# Mutations in an antibody Fv against a YlbF family regulator

A tyrosine met by both antibody chains marked a largely helical site on the target, a YlbF family regulator from Bacillota. All structures and outcomes were computed predictions about the interface, and none was measured.

Target sequence: MIESSIEELFNSINNSNEYKEYKLIVNTLESNKEVIDLIEEIKKLQKEAVNLEYKNDDRYLELDKLIKEKEKILNNNKDYQEYLSKLKDFNNTLLASSSLIEDYVTDKVSI

Starting Fv, numbered sequentially along each chain: VH: QVQLVESGGGLVKPGGSLRLSCAASGFDFDKHGMTWIRQAPGQGLEWVSYISYRGWGQYYADSVKGRFTISRDNAKNSLFLQMNSLRVEDTAVYYCARPIPKHGLDVWGQGTTVTVSS VL: DIQMTQSPSSLSASVGDRVTITCRASQSIGDYLNWYQQKPGKAPKLLIYAADKLQSGVPSRFSGSGSGTDFTLTISSLQPEDFATYYCQQDKELGQLTFGQGTRLEIK

Folding the sequences together gives this model.
Amino acid sequence: MIESSIEELFNSINNSNEYKEYKLIVNTLESNKEVIDLIEEIKKLQKEAVNLEYKNDDRYLELDKLIKEKEKILNNNKDYQEYLSKLKDFNNTLLASSSLIEDYVTDKVSI
Amino acid sequence: QVQLVESGGGLVKPGGSLRLSCAASGFDFDKHGMTWIRQAPGQGLEWVSYISYRGWGQYYADSVKGRFTISRDNAKNSLFLQMNSLRVEDTAVYYCARPIPKHGLDVWGQGTTVTVSS
Amino acid sequence: DIQMTQSPSSLSASVGDRVTITCRASQSIGDYLNWYQQKPGKAPKLLIYAADKLQSGVPSRFSGSGSGTDFTLTISSLQPEDFATYYCQQDKELGQLTFGQGTRLEIK
């Protein structure tokens, strides 16, 4: 009973405009070689910075600066900006759904 | 002065959850990895978790892997340990500490007590 | 994982004695070895880092030696305030900060 009602809720979320728009931009972003290559490069630099910092090797500060520069480039990319915007919209839909359940339960048990 | 202050300990039943906090001051928190160490009553020190200076690397002891999550908020100079699915053997004093390899754990908090009991 | 084994587990000694505590690593850790003192109800205190370097504010009667797998903490003339539990700890590998089981030093 509760499991089937939860499944219906997930189906409604899957059919939402926010989820559909999020999926569309994710597909676009995954096809954007410039963005994907930049994300992968940032991840490689982060792994190296973690290891150098742990070893008390000050070269991690140089990598940290380089990562910040590359993050700035990534954050100025149009597809990446749209991805972040659609992710925010979808996350708000998930939070609103959770809040509606909480409000309904609270209203039914409050006098 | 360099300080670490833990909080968030308490009594919780098995299967419950608890979130520990560590407030840091007197040093550049965002330039240092941080660690959690625990000590069960009458027992030795046990490393629990480590997080890198910007949070990109997170590491756990096998005994807590999958149940505990380390995190940090560098803007607030704060370290966290989210503890889920707690077990009686997680009962301990929890310390936060600043690890610097080949220089030791030179700064420790005073600890916060977690008791997991029916 | 790198395992740390301390010897002895407990030790009784008198004020003025020379005390030696050993620590063995399951594999070579170079000089990535630290020693701590802990008194009841207190957080541990760093004594020795990098196997043989004395932490600031620690009395010179404490000394460390060793490299690779075998390490020693020595207290040259035991004082009343030295009765505590002592831990070795390795920090060689990222995400592996392992401690020895501890050595409890008691008054005889």

Initially, heavy Y50, heavy P101 and light L94 surrounded that tyrosine, target Y54. Heavy Y53, R54 and W56, all in CDR-H2, covered a neighbouring surface that included target V50, Y60, D64, I67 and E71. Each variant was made from and compared with the best design so far, called the working design.

## Heavy Y to K at position 53

The heavy Y to K variant at position 53 was dropped, being predicted to bind worse. The tyrosine had lain against target A49, E53, Y60 and D64 and hydrogen-bonded to D64. Lysine gave no reliable pose, suggesting that a complementary charge could not replace the ring.

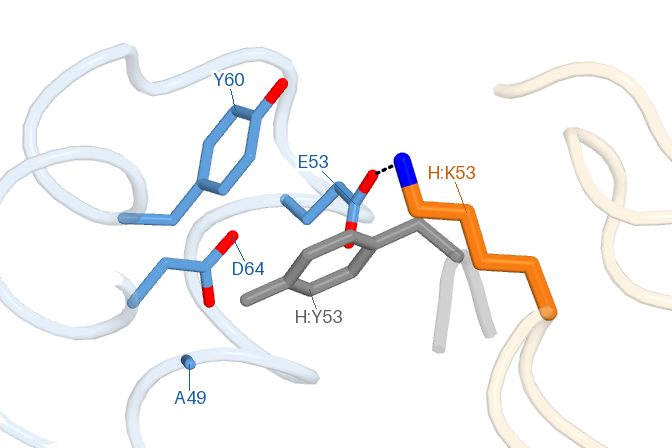
Heavy Y (gray) to K (orange) at position 53, with target A49, E53, Y60 and D64 in blue. Only one of the repeated predictions is pictured each time, with dashes for its possible hydrogen bonds; the description keeps to bonds found in a majority of the models.

## Heavy G to R at position 57 and light L to H at position 97

The variant combining heavy G to R at position 57 with light L to H at position 97 showed reduced predicted binding. The glycine had grazed target V50, whereas arginine met A49, V50 and E53 and formed salt bridges with E53 and D64. Light position 97 lost its faint contact with target Y54. The pose changed, so the new bridges may have come at the expense of a better fit.

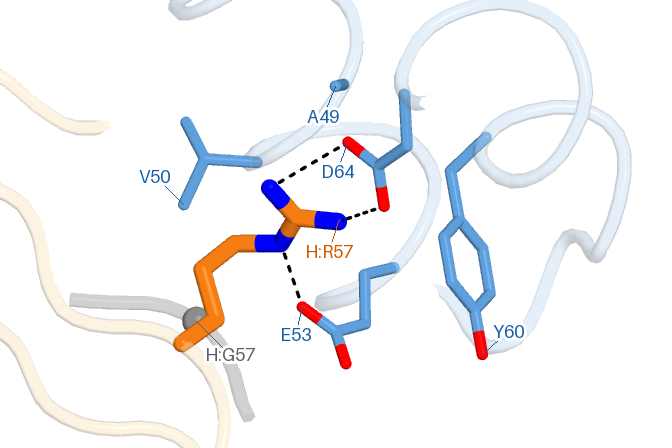
Heavy G to R at position 57 near target V50, E53 and D64, with the old binder overlaid on the new pose.

## Heavy R to I at position 54 and Y to F at position 59

It would seem that heavy R to I at position 54, with Y to F at position 59, left predicted affinity much lower. The arginine had paired with target D64 and E71, while the tyrosine only brushed V50. No dependable pose emerged. Losing the salt bridges was the likelier cause, although the mutations were not separated.

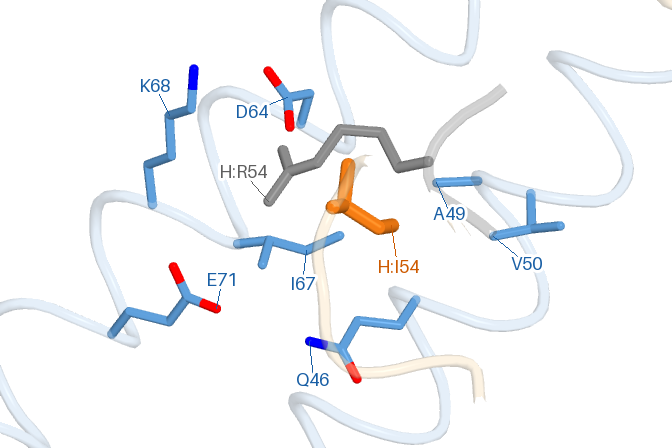
Heavy R to I at position 54, with target D64, I67, K68 and E71.

## Light L to A at position 94

The light L to A variant at position 94 was set aside, as it was expected to bind worse. Alanine still touched target Y54, but probably offered it less nonpolar surface. Contact with target A49 passed from heavy Y53 to heavy W56.

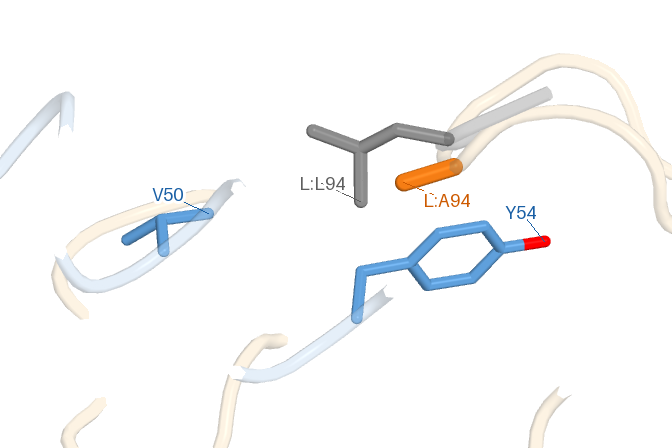
Light L to A at position 94, with target V50 and Y54.

## Heavy W to R at position 56 and P to T at position 101

The variant with heavy W to R at position 56 and P to T at position 101 showed greatly reduced predicted binding. The tryptophan had covered target Q46, V50 and I67, and the proline had rested on Y54. The complex could no longer be modelled with confidence, perhaps because two largely nonpolar contacts received polar replacements.

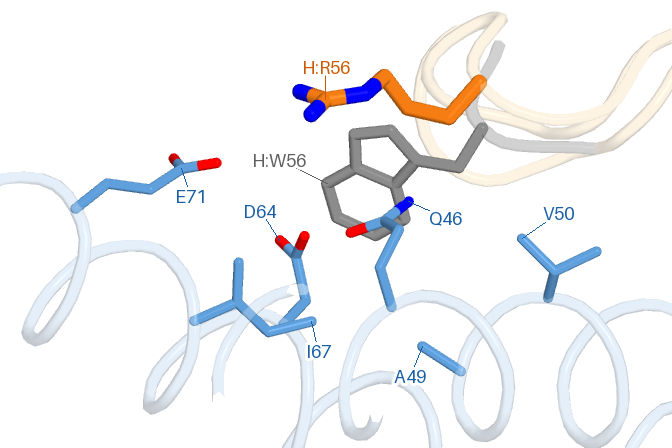
Heavy W to R at position 56, with target Q46, V50 and I67.

## Light L to F at position 94

Light L to F at position 94 left predicted affinity higher, and this variant became the working design. Leucine had leaned on target Y54. Phenylalanine instead lay against target E53 and N56, and its backbone hydrogen-bonded to that of Y54.

The larger ring appeared to reseat the heavy chain too. Heavy Y50 shifted its packing from target Y54 to E53, heavy Y59 met target Y54, and heavy Y53 gained a backbone hydrogen bond with target E53. Packing was lost between heavy S52 and target V50, and between heavy Y53 and target A49.

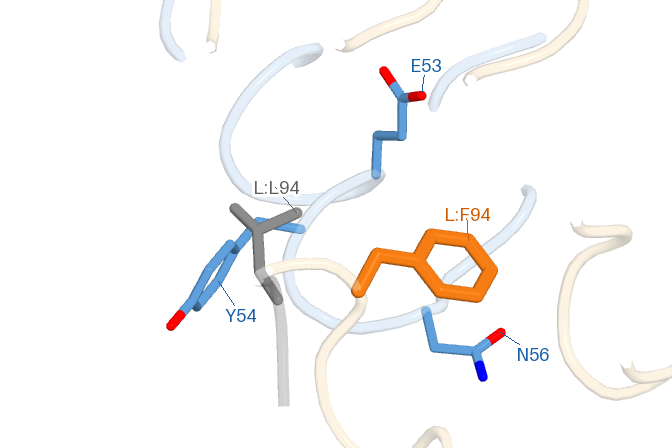
Light L to F at position 94 near target E53, Y54 and N56, with the old binder overlaid on the new pose.

## Heavy G to S at position 57

The heavy G to S variant at position 57 was dropped, with far worse predicted binding. Glycine had scarcely reached target V50, so contacts did not explain why no reliable pose remained. The loop may have needed a backbone shape that glycine adopts most easily.

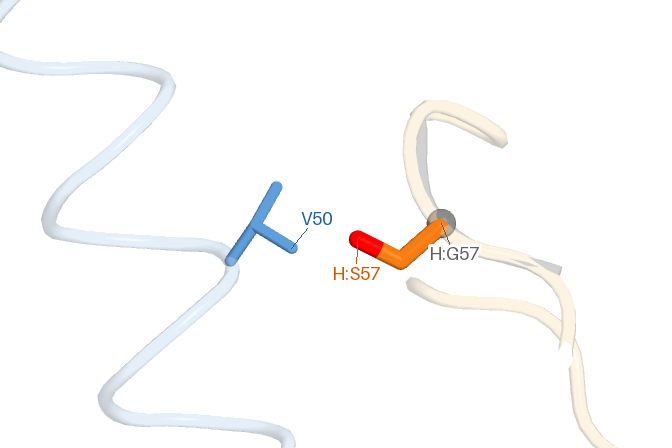
Heavy G to S at position 57, overlaid on the earlier pose beside target V50.

## Heavy W to K at position 56 and light F to S at position 94

The variant pairing heavy W to K at position 56 with light F to S at position 94 showed sharply reduced predicted binding. It lacked both the ring over target Q46, V50 and I67 and the ring against E53 and N56, and its placement was uncertain. Either loss could have been responsible.

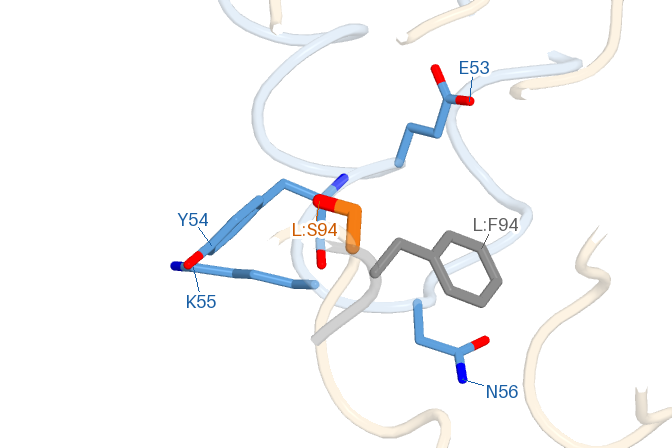
Light F to S at position 94, overlaid on the earlier pose beside target E53, Y54 and N56.

## Heavy Y to S at position 53

It would seem that heavy Y to S at position 53 left computed affinity far lower. The tyrosine had engaged target E53, Y60 and D64, and serine yielded no trustworthy pose. It kept a hydroxyl but presumably lacked the ring's reach and breadth.

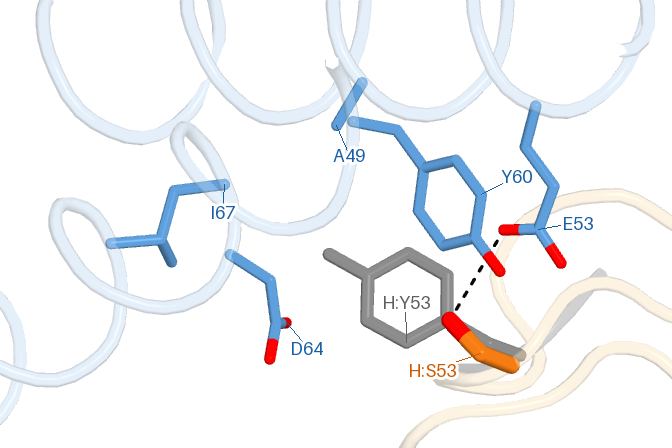
Heavy Y to S at position 53, with target E53, Y60 and D64.

## Heavy W to F at position 56 and I to A at position 100

The variant with heavy W to F at position 56 and I to A at position 100 was discarded, being predicted to bind far worse. Phenylalanine kept target Q46 but lost V50 and I67, while alanine, like isoleucine, only skimmed N56. A new salt bridge from heavy D30 to target K68 did not compensate. The smaller ring was a plausible cause, though never tested alone.

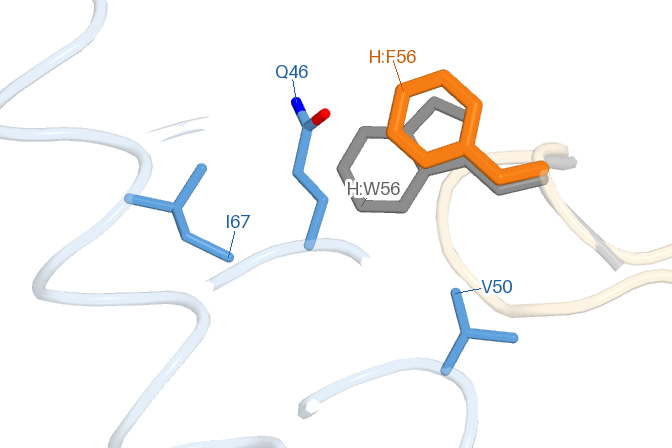
Heavy W to F at position 56, with target Q46, V50 and I67.

## Heavy K to D at position 31 and light F to L at position 94

The variant with heavy K to D at position 31 and light F to L at position 94 showed much weaker predicted binding and no dependable pose. The lysine had touched target L61 and made a backbone hydrogen bond with Y60. Leucine reversed the earlier favorable mutation, and aspartate may also have suited this acidic surface poorly.

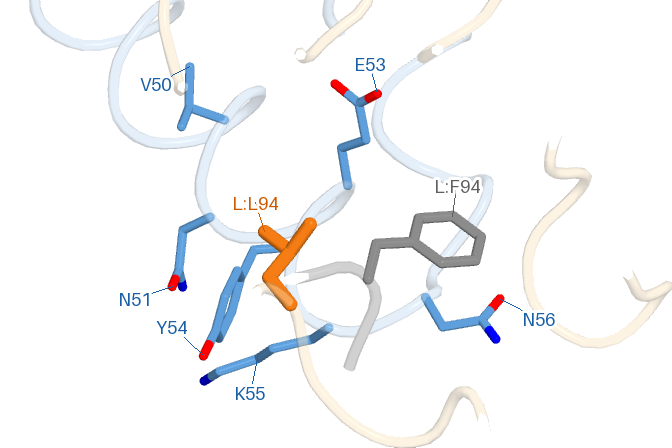
Light F to L at position 94, overlaid on the earlier pose beside target E53, Y54 and N56.

## Heavy S to K at position 52

Heavy S to K at position 52 left expected affinity far lower. Serine had made only marginal contact with target E53. Although lysine could in principle pair with that glutamate, no reliable pose formed, suggesting too little room for a long side chain.

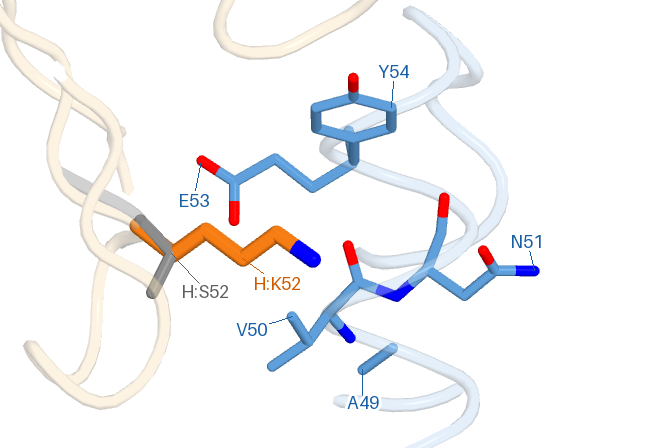
Heavy S to K at position 52, overlaid on the earlier pose beside target V50, E53 and Y54.

## Heavy P to E at position 101

The heavy P to E variant at position 101 was dropped for worse predicted binding. Proline had by now settled against target D58, whereas glutamate, possibly repelled by that acid, merely grazed N56. Among other shifts, heavy H103 gained a hydrogen bond to the backbone of target Y54, and heavy K102 lost its backbone bond with target N56.

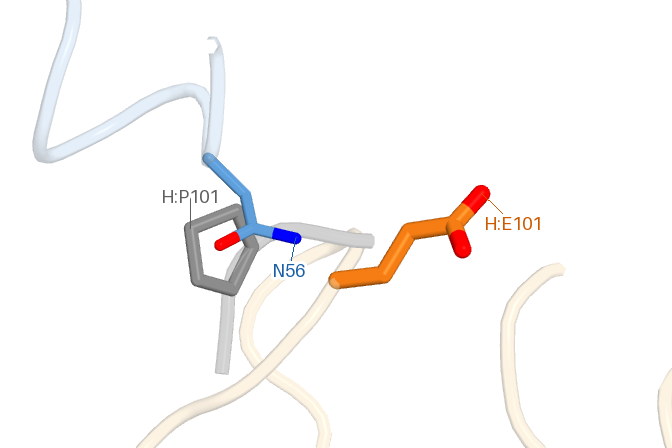
Heavy P to E at position 101 near target N56, with the old binder overlaid on the new pose.

## Heavy S to V at position 52 and light E to Y at position 93

The variant with heavy S to V at position 52 and light E to Y at position 93 showed greatly reduced computed binding. The serine had brushed target E53, and the glutamate had both touched and hydrogen-bonded to target Y54. With no credible new pose, this variant alone could not show which mutation mattered.

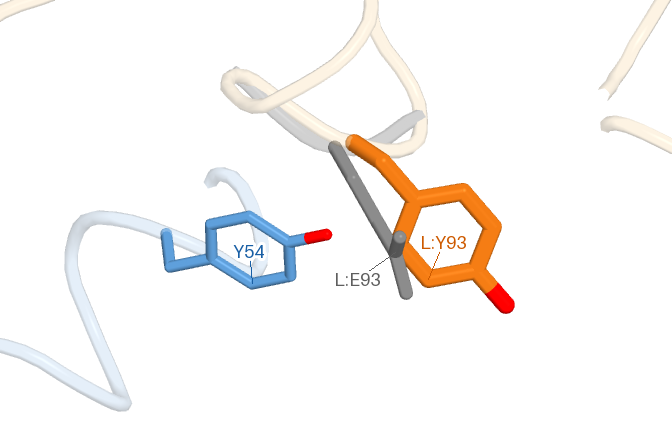
Light E to Y at position 93, overlaid on the earlier pose beside target Y54.

## Heavy R to E at position 54

It would seem that heavy R to E at position 54 left predicted affinity lower. Salt bridges to target D64 and E71 gave way to one with K68, and the glutamate sat close to the like-charged D64. Heavy K31 picked up a bridge to target D64, apparently too little to offset the charge reversal.

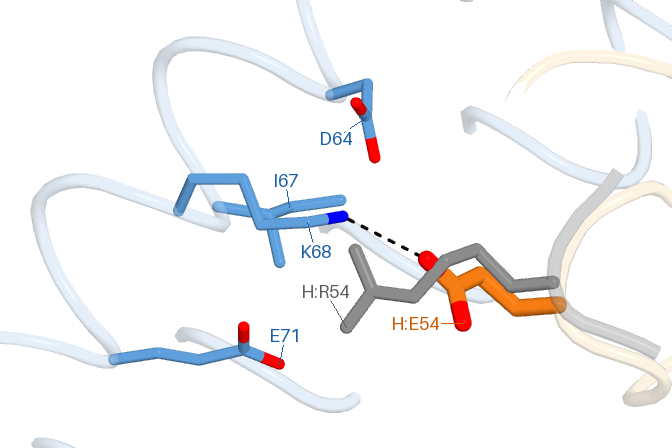
Heavy R to E at position 54, with target D64, K68 and E71.

## Heavy P to S at position 101

The heavy P to S variant at position 101 was set aside, being modelled to bind worse. Serine preserved the contact with target D58 and added hydrogen bonds to N56, so contacts did not explain the decline. Proline's rigidity may have helped hold CDR-H3 in shape.

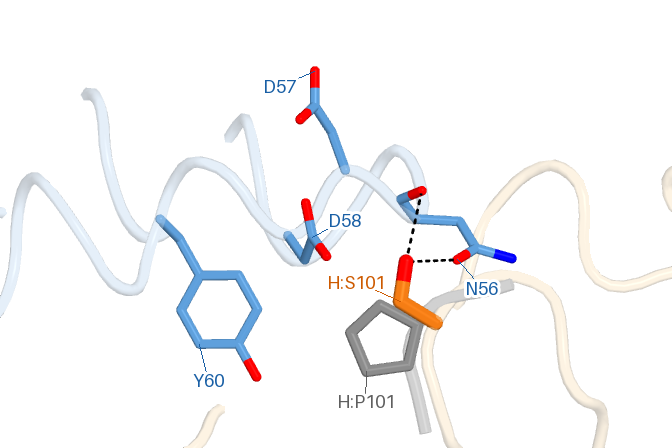
Heavy P to S at position 101, with target N56 and D58.

## Heavy S to T at position 52 and light E to Y at position 93

The variant with heavy S to T at position 52 and light E to Y at position 93 showed improved predicted binding and became the working design. Threonine pressed against target E53, which serine had hardly reached. Tyrosine gave up the glutamate's hydrogen bond to target Y54 but lay across both Y54 and K55.

This variant differed from the earlier valine variant only at heavy position 52. Since threonine and valine are similar in size, the hydroxyl probably mattered. The gain itself could not be assigned to either mutation alone.

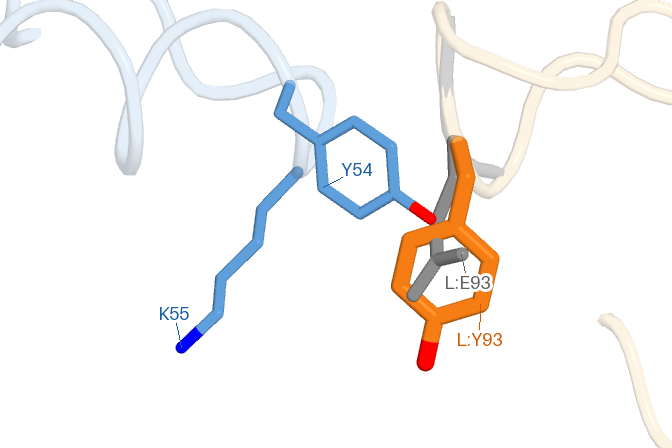
Light E to Y at position 93, with target Y54 and K55.

## Heavy R to F at position 54

Heavy R to F at position 54 left predicted affinity much lower. Phenylalanine could not reproduce the salt bridges to target D64 and E71, and no reliable pose was found. As with isoleucine, a nonpolar side chain seemed ill suited to this charged patch.

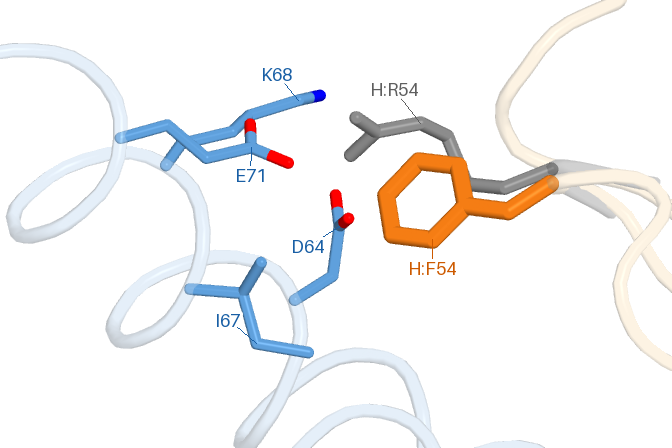
Heavy R to F at position 54, overlaid on the earlier pose beside target D64, K68 and E71.

## The final design and what the target favored

The best design carried light L to F at position 94, heavy S to T at position 52 and light E to Y at position 93. It was predicted to bind far better than the starting Fv, with moderate confidence in the modelled interface.

Final Fv: VH: QVQLVESGGGLVKPGGSLRLSCAASGFDFDKHGMTWIRQAPGQGLEWVSYITYRGWGQYYADSVKGRFTISRDNAKNSLFLQMNSLRVEDTAVYYCARPIPKHGLDVWGQGTTVTVSS VL: DIQMTQSPSSLSASVGDRVTITCRASQSIGDYLNWYQQKPGKAPKLLIYAADKLQSGVPSRFSGSGSGTDFTLTISSLQPEDFATYYCQQDKYFGQLTFGQGTRLEIK

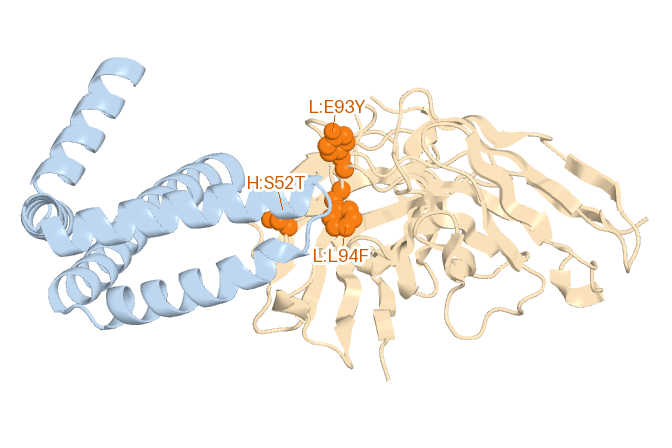
The whole final complex, with the target pale blue, the binder pale orange and side chains that differ from the start as orange spheres.

The predictions favored broad aromatic contacts, with heavy Y53 against target E53, Y60 and D64, heavy W56 over target Q46, V50 and I67, and light F94 beside target E53 and N56. They also favored heavy R54 opposite the acidic target D64 and E71, and the small, hydroxyl-bearing heavy T52 in combination with light Y93 over target Y54 and K55. Heavy G57 and P101 were best retained, probably for loop shape.

The changes to avoid were smaller or charged replacements for the rings at heavy positions 53 and 56, a smaller residue at light position 94, an acidic or nonpolar one at heavy position 54, and a long or nonpolar one at heavy position 52. Extra salt bridges or hydrogen bonds did not by themselves ensure better predicted binding.